User: The target is a winged helix-turn-helix domain-containing protein from Bacillota.

Target sequence: LMGALGSNTTAQEKTLLAFKGLTIDLNTYTVHTNKEEISLTGKELELLKFFTSNPGQVFTKTQLFRNVWDDNYIEDDNTVMVHIRKLRKKIEINPSNPKFIQTVWGIGYKFVGEKLED

Starting minibinder sequence: MSPVEREILRLKARLSRLLWRVEEAFQAGRIPYDEADSLVEGGADAQRINTVESYSAAIDVTERALNAQ

The two are predicted to dock like this:
Amino acid sequence: LMGALGSNTTAQEKTLLAFKGLTIDLNTYTVHTNKEEISLTGKELELLKFFTSNPGQVFTKTQLFRNVWDDNYIEDDNTVMVHIRKLRKKIEINPSNPKFIQTVWGIGYKFVGEKLED
Amino acid sequence: MSPVEREILRLKARLSRLLWRVEEAFQAGRIPYDEADSLVEGGADAQRINTVESYSAAIDVTERALNAQ
């Protein structure tokens, strides 16, 4: 639980990834969509963190697995797809027409978001 | 690796390719969200059971859904 001491350190600002309609606090492991705080599982958060740290970059399912699931996991394309679906259900305004986590036909997935901070 | 284990790996890979086609069809608007969701969950269920029969059943359902679109 992070103390509410106001804006007092630059380190807290550097741990915040802010996009239009989506904010990720990497220090408290919390995510906000517009006006609502959302609870993500550990792997859902790691997947979102990876995407939002690499906006616009396309990743294959294999690349996502290798970067988010460590060496102790058996690679499985279905695991990535399940977590993409779960993440979309929690962060997309309309999961039927996802705007943040988009499918790139024949290749994989990418994160699209208007970053709010320089 | 046993022949059964080899067959499971082949079916798992086939199901993975079919589920990717479901994702593409969903993105193109050809399969509704709830149907794509059900198919992907069916694949996860098949993997949890991890038998020739579980993968074969999931493949069958998924192929039918893709062919209906």

Model: All structures and binding effects discussed here are computer predictions, not measurements.

User: What does E24M do in the binder's first helix?

Model: The predicted effect is negative. The binder's Glu24 rests against the target's Trp105 and hydrogen-bonds to the backbone of Gly106. With methionine, the complex cannot be modelled reliably. This spot may prefer a polar side chain, though there are no dependable new contacts to confirm that. The starting sequence remains the working design.

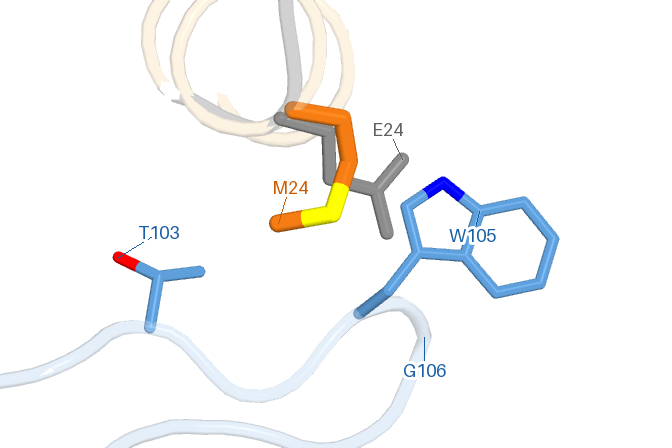
E24M near the target's Thr103, Trp105 and Gly106, with the old side chain in gray, the new one in orange and target residues in blue. These views use one predicted model apiece and draw its polar contacts as dashes; a bond that most other predictions lack is treated as absent in the text.

User: How about S16Y/E41D/Q47H, across both binding helices?

Model: This is expected to be a weaker binder, and it is set aside. In the working design, Ser16 hydrogen-bonds to the target's Asp77, Glu41 forms a salt bridge with Arg85, and Gln47 hydrogen-bonds to Asp76. The variant's placement is uncertain. Tyrosine might crowd the site, or aspartate might fall short of Arg85, but no single replacement can be blamed.

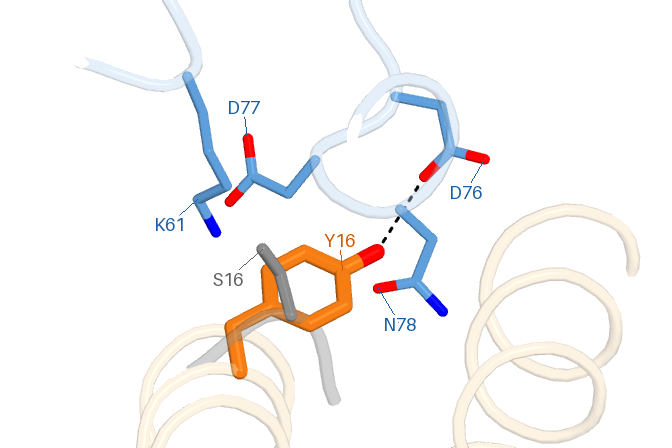
S16Y beside the target's Lys61, Asp76, Asp77 and Asn78.

User: And F26Q, in the first helix?

Model: It is predicted to be helpful. Phe26 lies against the target's loop residues Ser96 and Pro98, whereas glutamine hydrogen-bonds to Ser96 and Arg85. A polar group seems to suit these polar neighbors better than a ring does.

Other contacts shift too. The binder's Trp20 and Glu23 now reach the target's Trp105, and Glu23 trades a close contact with Tyr109 for a hydrogen bond to it. Glu24 loses its bond to Gly106, and Gln27 its contact with Thr103. F26Q enters the working design.

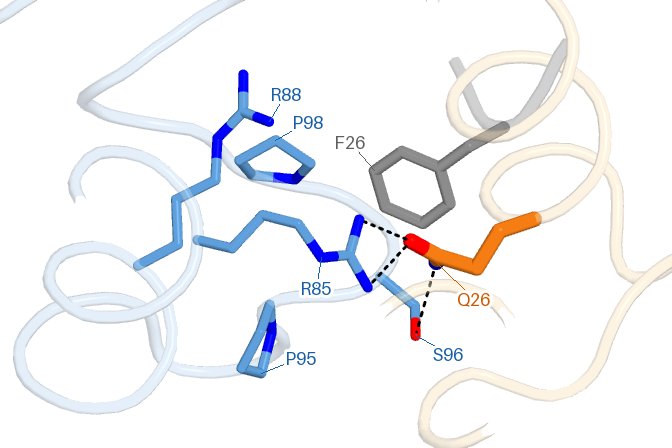
F26Q among the target's Arg85, Arg88, Pro95, Ser96 and Pro98.

User: What happens with K12R, earlier in that helix?

Model: The predicted effect is neutral. Lys12 hydrogen-bonds to the backbone of the target's Glu75, while arginine keeps the positive charge but only grazes Ile74 and Glu75. Elsewhere, the binder's Ser16 gains a hydrogen bond to Asp77 and its Ala44 loses touch with Asn78. These changes may offset one another, and Lys12 stays.

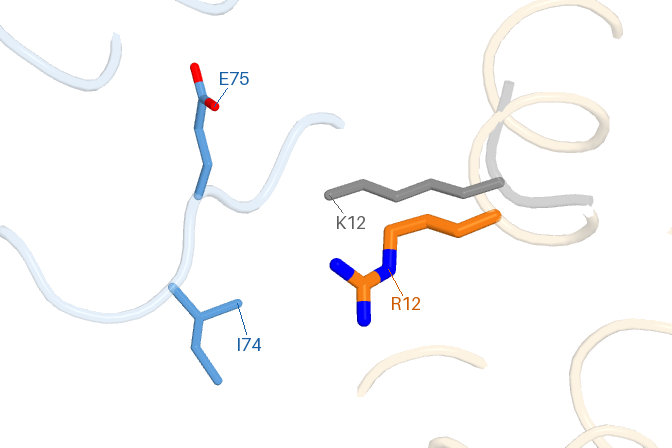
K12R next to the target's Ile74 and Glu75.

User: Does L9A matter?

Model: It is predicted to be harmless. Neither leucine nor alanine at this first-helix position makes lasting contact with the target, which probably explains the indifference. The working design keeps Leu9.

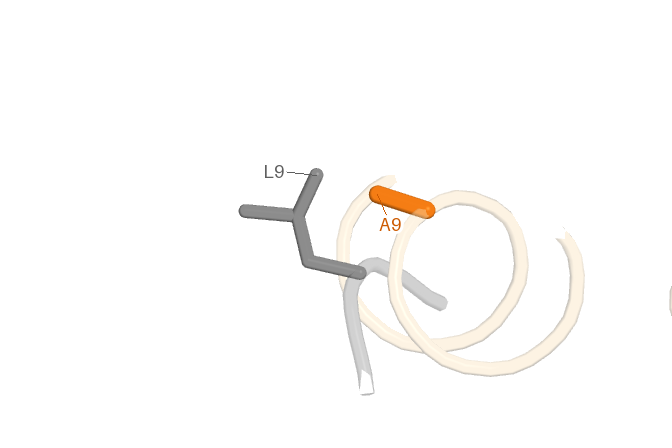
L9A, with no target residue near enough to draw.

User: What about Q47R, in the second helix?

Model: This step is predicted to be harmful. Gln47 touches the target's Asp76 and hydrogen-bonds to Asn78 and the Glu75 backbone. Arginine gives up both bonds for a salt bridge with Asp76. The binder's Ala44 also loses contact with Asn78, although Ser16 and Gln27 gain hydrogen bonds to Asp77 and Thr103.

With gains and losses on both sides, the contacts give no clear cause, but a new salt bridge evidently does not guarantee progress. Gln47 is retained.

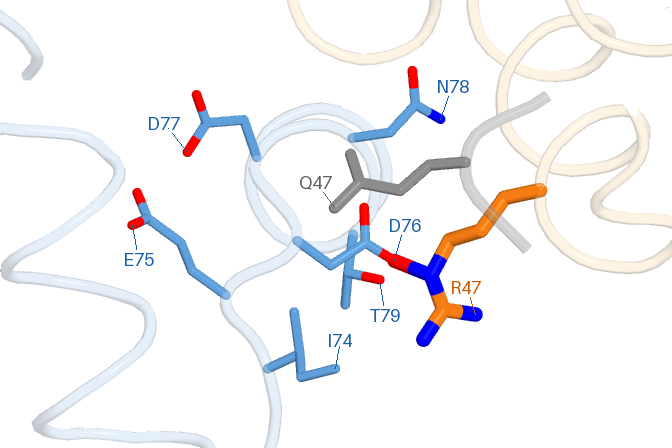
Q47R beside the target's Glu75, Asp76, Asp77 and Asn78.

User: How does Y33L fare, near the start of the second helix?

Model: The predicted effect is strongly positive. Tyr33 presses against the target's Arg85, Lys89, Pro95 and Ser96, and makes a backbone hydrogen bond with Arg85. Leucine keeps only the contact with Pro95. Lost contacts do not explain a gain by themselves, but the large ring may fit awkwardly between the target's helix and loop. Leu33 joins Gln26 in the working design.

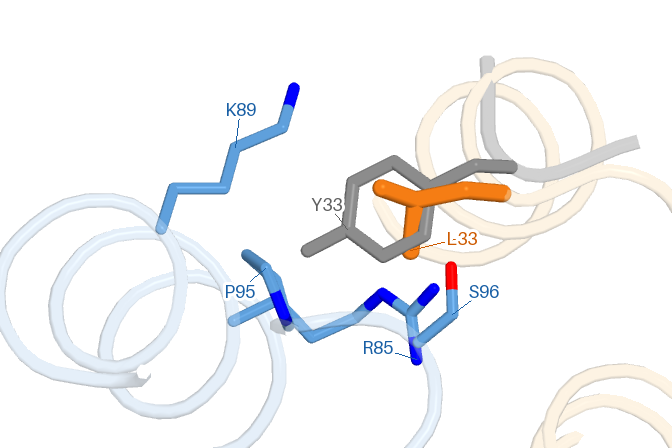
Y33L near the target's Arg85, Lys89, Pro95 and Ser96.

User: What comes of E24I/D37N/A44M?

Model: This is expected to be a much weaker binder, so it is dropped. In the working design, Glu24 touches the target's Trp105, while on the second helix Asp37 forms salt bridges with Arg85 and Lys89 and Ala44 sits against Asn78. The variant has no trustworthy binding arrangement. It removes two negative charges and puts a long side chain where a small one fits, and any of these changes could contribute.

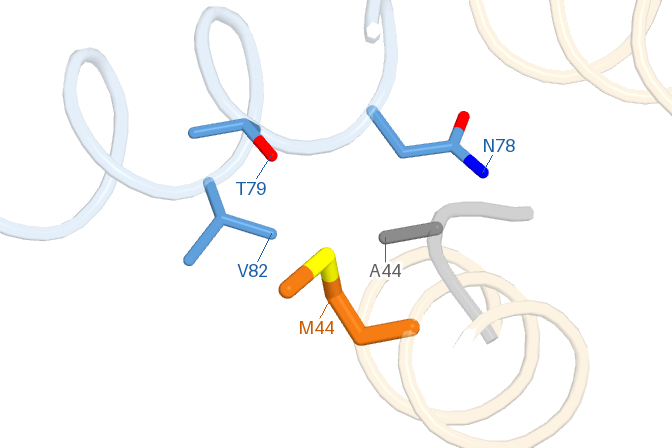
A44M near the target's Asn78, Thr79 and Val82.

User: And K12R/A13P/Q26D, all in the first helix?

Model: Together they are predicted to be helpful. Lys12 by now forms a salt bridge with the target's Glu75, and arginine preserves it. Position 13 makes no persistent target contact as alanine or as proline, a residue that can bend a helix. Asp26 turns glutamine's hydrogen bond with Arg85 into a salt bridge and still bonds to Ser96.

The binder's Leu19 and Gln47 also settle against Asn78, Gln47 gains a hydrogen bond to Asp77, and Gly43 loses its backbone bond to Asn78. The new charge pair is attractive chemistry, but this step cannot apportion the credit. All three replacements are carried forward.

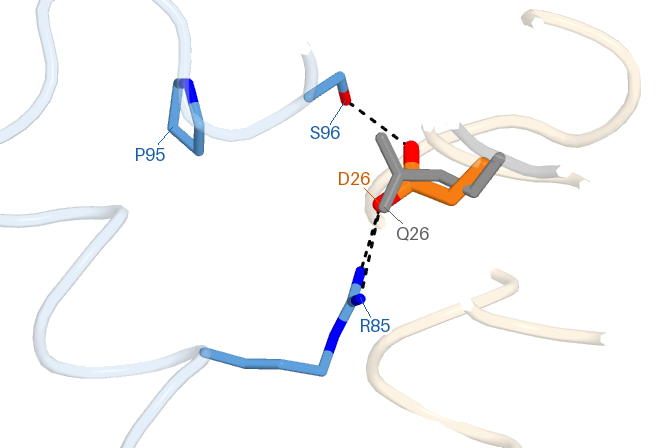
Q26D beside the target's Arg85, Pro95 and Ser96.

User: What does L33M change?

Model: Predicted binding is about the same. Methionine keeps leucine's contact with the target's Pro95, reaches Lys89 and makes a backbone hydrogen bond with Arg85. The flexible chain seems to be accommodated, but its extra contacts bring no clear benefit, so Leu33 remains.

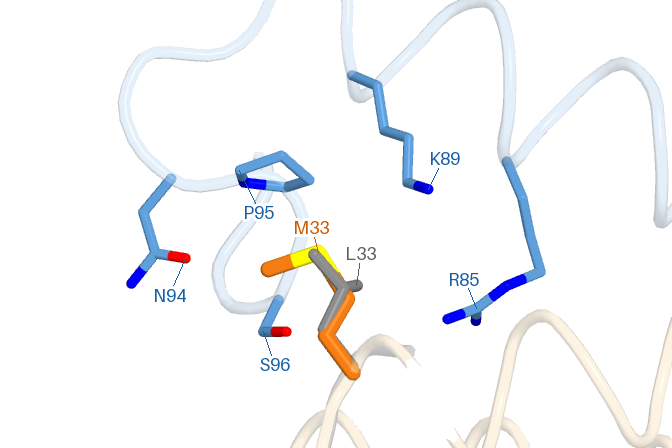
L33M among the target's Arg85, Lys89, Asn94, Pro95 and Ser96.

User: How is Q47D received?

Model: It is predicted to be harmless. Gln47 currently hydrogen-bonds to the target's Asp77, Asn78 and Glu75 backbone. The shorter aspartate retains the Asn78 bond and touches Asp76 and Asn78, bringing its negative charge close to that of Asp76. Solvent may soften the repulsion. With nothing gained, Gln47 stays.

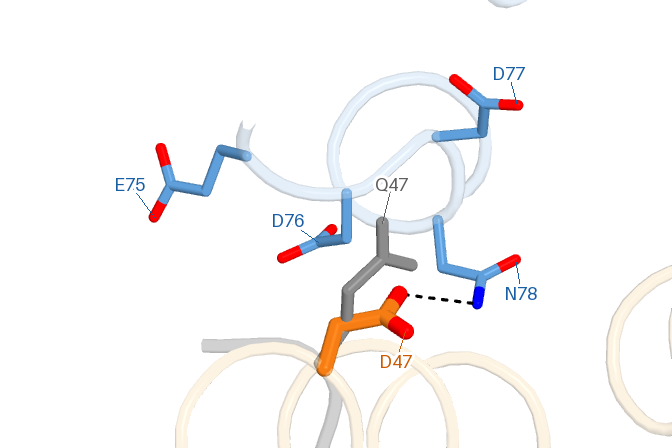
Q47D next to the target's Glu75, Asp76, Asp77 and Asn78.

User: What does Q47R do in the present working design?

Model: Here the predicted effect is neutral. Arginine keeps the hydrogen bond to the target's Glu75 backbone and lies against Asp76, but gives up the bonds to Asp77 and Asn78. The binder's Glu23 gains contact with Tyr109, and Gly43 regains its backbone bond to Asn78.

The same replacement is unfavorable in the earlier design, so its effect appears to depend on the rest of the binder. It is not adopted.

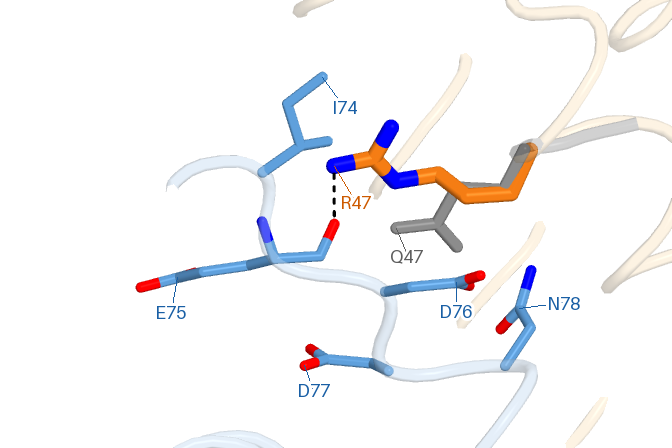
Q47R near the target's Ile74, Glu75, Asp76, Asp77 and Asn78.

User: What about I31L, in the loop between the first two helices?

Model: No real change is predicted. Neither side chain engages the target consistently, and exchanging two similar hydrophobic residues probably disturbs the loop very little. Ile31 is kept.

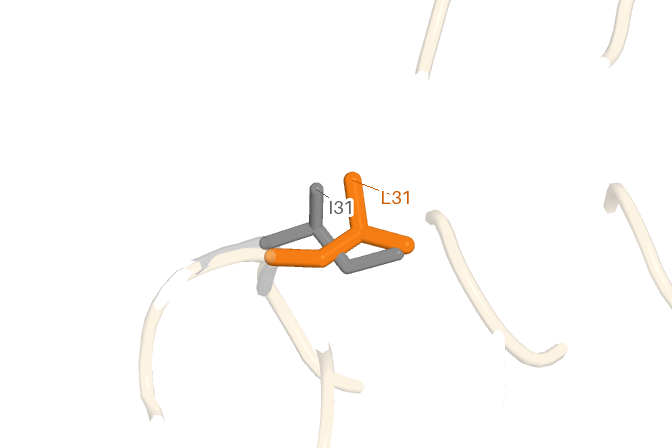
I31L, with no target residue within drawing range.

User: And L33S?

Model: This replacement is predicted to be harmless. Serine loses leucine's contact with the target's Pro95, but hydrogen-bonds to Ser96 and makes a backbone bond with Arg85. Since leucine, methionine and serine perform alike, the large gain from Y33L probably owes more to removing tyrosine than to anything special about leucine. Leu33 stays in the working design.

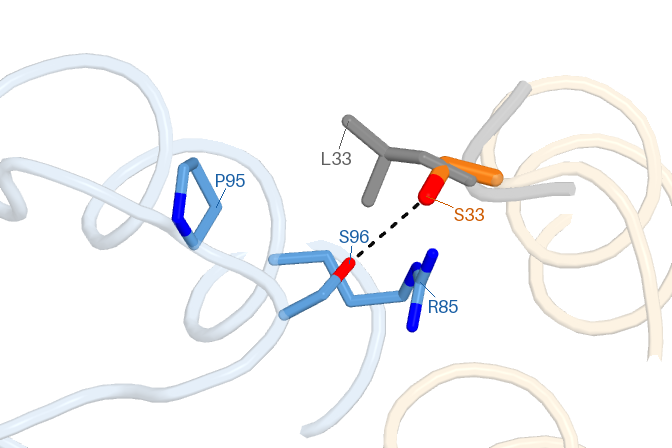
L33S beside the target's Arg85, Pro95 and Ser96.

User: What is the effect of D26N?

Model: The predicted effect is neutral, and Asp26 is retained. Asparagine replaces the salt bridge to the target's Arg85 with a hydrogen bond and keeps a bond to Ser96. This suggests that hydrogen bonding matters more here than charge, and it cautions against crediting the earlier triple replacement's gain to that salt bridge.

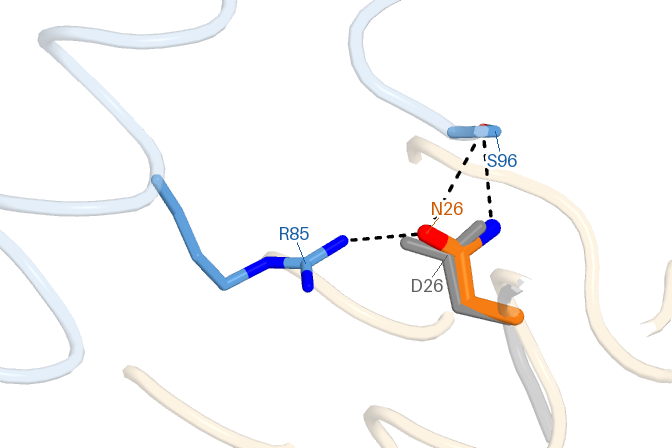
D26N with the target's Arg85 and Ser96.

User: How does D37K turn out?

Model: It is predicted to be very harmful. Asp37 pairs with the target's Arg85 and Lys89, and with lysine in its place the binder no longer docks convincingly. The reversal probably replaces attraction to both residues with repulsion. The result also makes D37N a plausible contributor to the decline with E24I/D37N/A44M, without proving it. Asp37 stays.

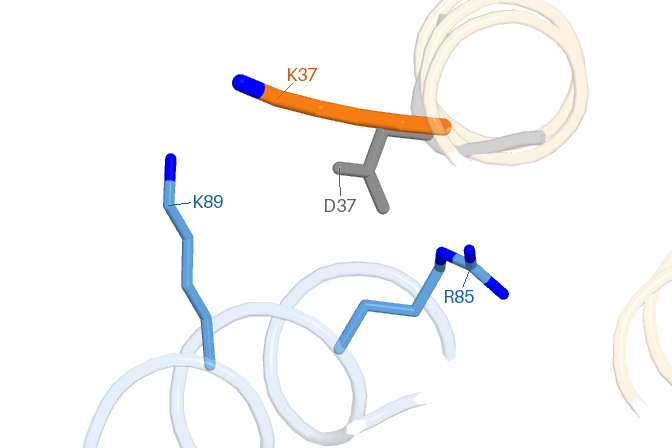
D37K facing the target's Arg85 and Lys89.

User: What about Q47E?

Model: The variant is expected to bind about as well as the working design. Glutamate loses glutamine's bond to the target's Glu75 backbone, but hydrogen-bonds to Asn78 and the Asp77 backbone, and touches Asp76. Those bonds may offset having its charge near Asp76 and Asp77. In this design, position 47 tolerates neutral, acidic and basic side chains, and Gln47 remains.

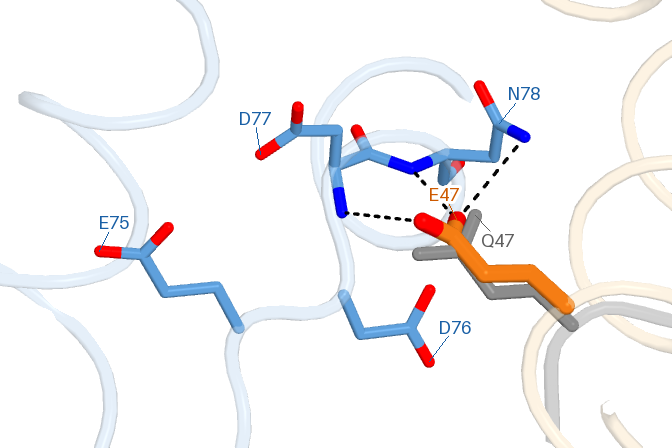
Q47E among the target's Glu75, Asp76, Asp77 and Asn78.

User: Does V40I make a difference in the second helix?

Model: It is predicted to be harmless. Valine and isoleucine both nestle against Met81, Val82 and Arg85 on the target's helix. This largely nonpolar patch seems to have room for the extra carbon without rewarding it, so Val40 is kept.

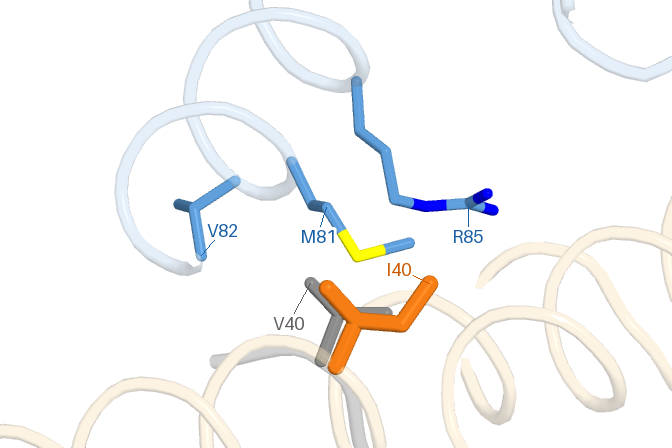
V40I against the target's Met81, Val82 and Arg85.

User: And L19M, in the first helix?

Model: The predicted effect is neutral. Leu19 touches the target's Asn78 and Met81, and methionine keeps only Met81. The binder's Ser16 loses a hydrogen bond to Lys61, and Gln47 loses its bond to Asp77 and its close fit against Asn78. In exchange, Glu23 meets Tyr109 and the Gly43 backbone bonds to Asn78. Either hydrophobic residue appears able to cover Met81, and Leu19 stays.

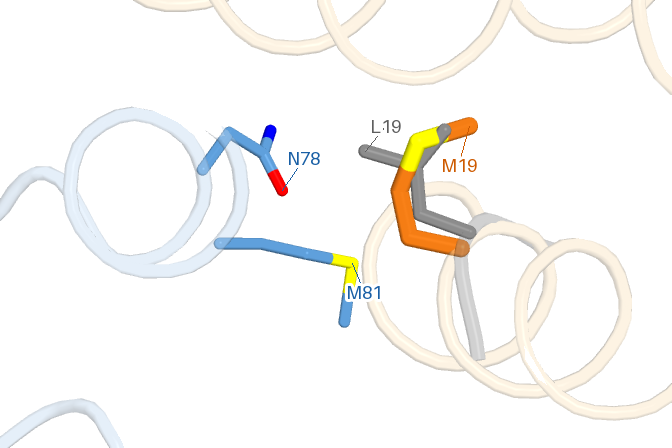
L19M near the target's Asn78 and Met81.

User: Which design comes out best overall?

Model: It is the working design reached with K12R/A13P/Q26D, which differs from the start by K12R/A13P/F26D/Y33L. It is expected to be a much stronger binder than the starting design, and its interface is modelled with confidence.

Final sequence: MSPVEREILRLRPRLSRLLWRVEEADQAGRIPLDEADSLVEGGADAQRINTVESYSAAIDVTERALNAQ

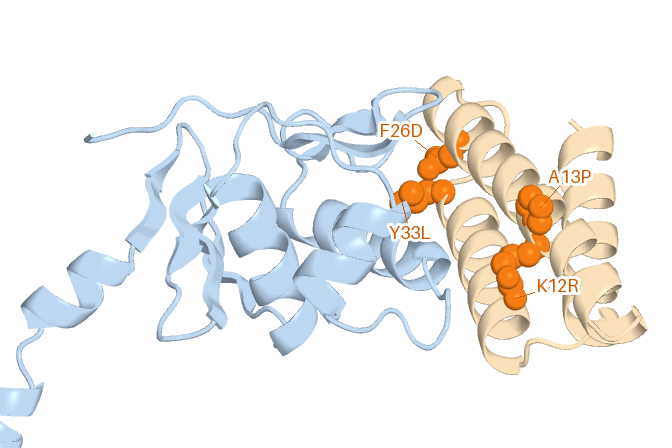
The whole final complex, with the target in pale blue, the binder in pale orange and the side chains that differ from the start as orange spheres.

User: What does this target want from a binder?

Model: The predictions favor a nonpolar center bordered by polar and acidic side chains. The binder's Trp20 spreads across the target's Lys61, Met81, Thr103, Trp105, Gly108 and Tyr109, while Glu23 pairs with Arg88 and hydrogen-bonds to Thr103. Neither is replaced in any step, so their importance is inferred from contacts alone. Medium-sized hydrophobic residues at binder positions 19 and 40 cover the target's Met81, with position 40 also meeting Val82.

Facing the target's Arg85 and Lys89, the predictions favor aspartate at binder position 37. Position 26 does well with a small hydrogen-bonding residue, aspartate or asparagine, for Arg85 and Ser96. Position 33 accepts leucine, methionine or serine, and Glu24 is best left beside the target's Trp105. Near the target's acidic loop, lysine or arginine serves at binder position 12, and none of the alternatives tried beats Gln47.

The predictions argue against a positive charge at 37, phenylalanine at 26, tyrosine at 33 and methionine at 24. They also show that an extra contact or salt bridge does not necessarily make a better design.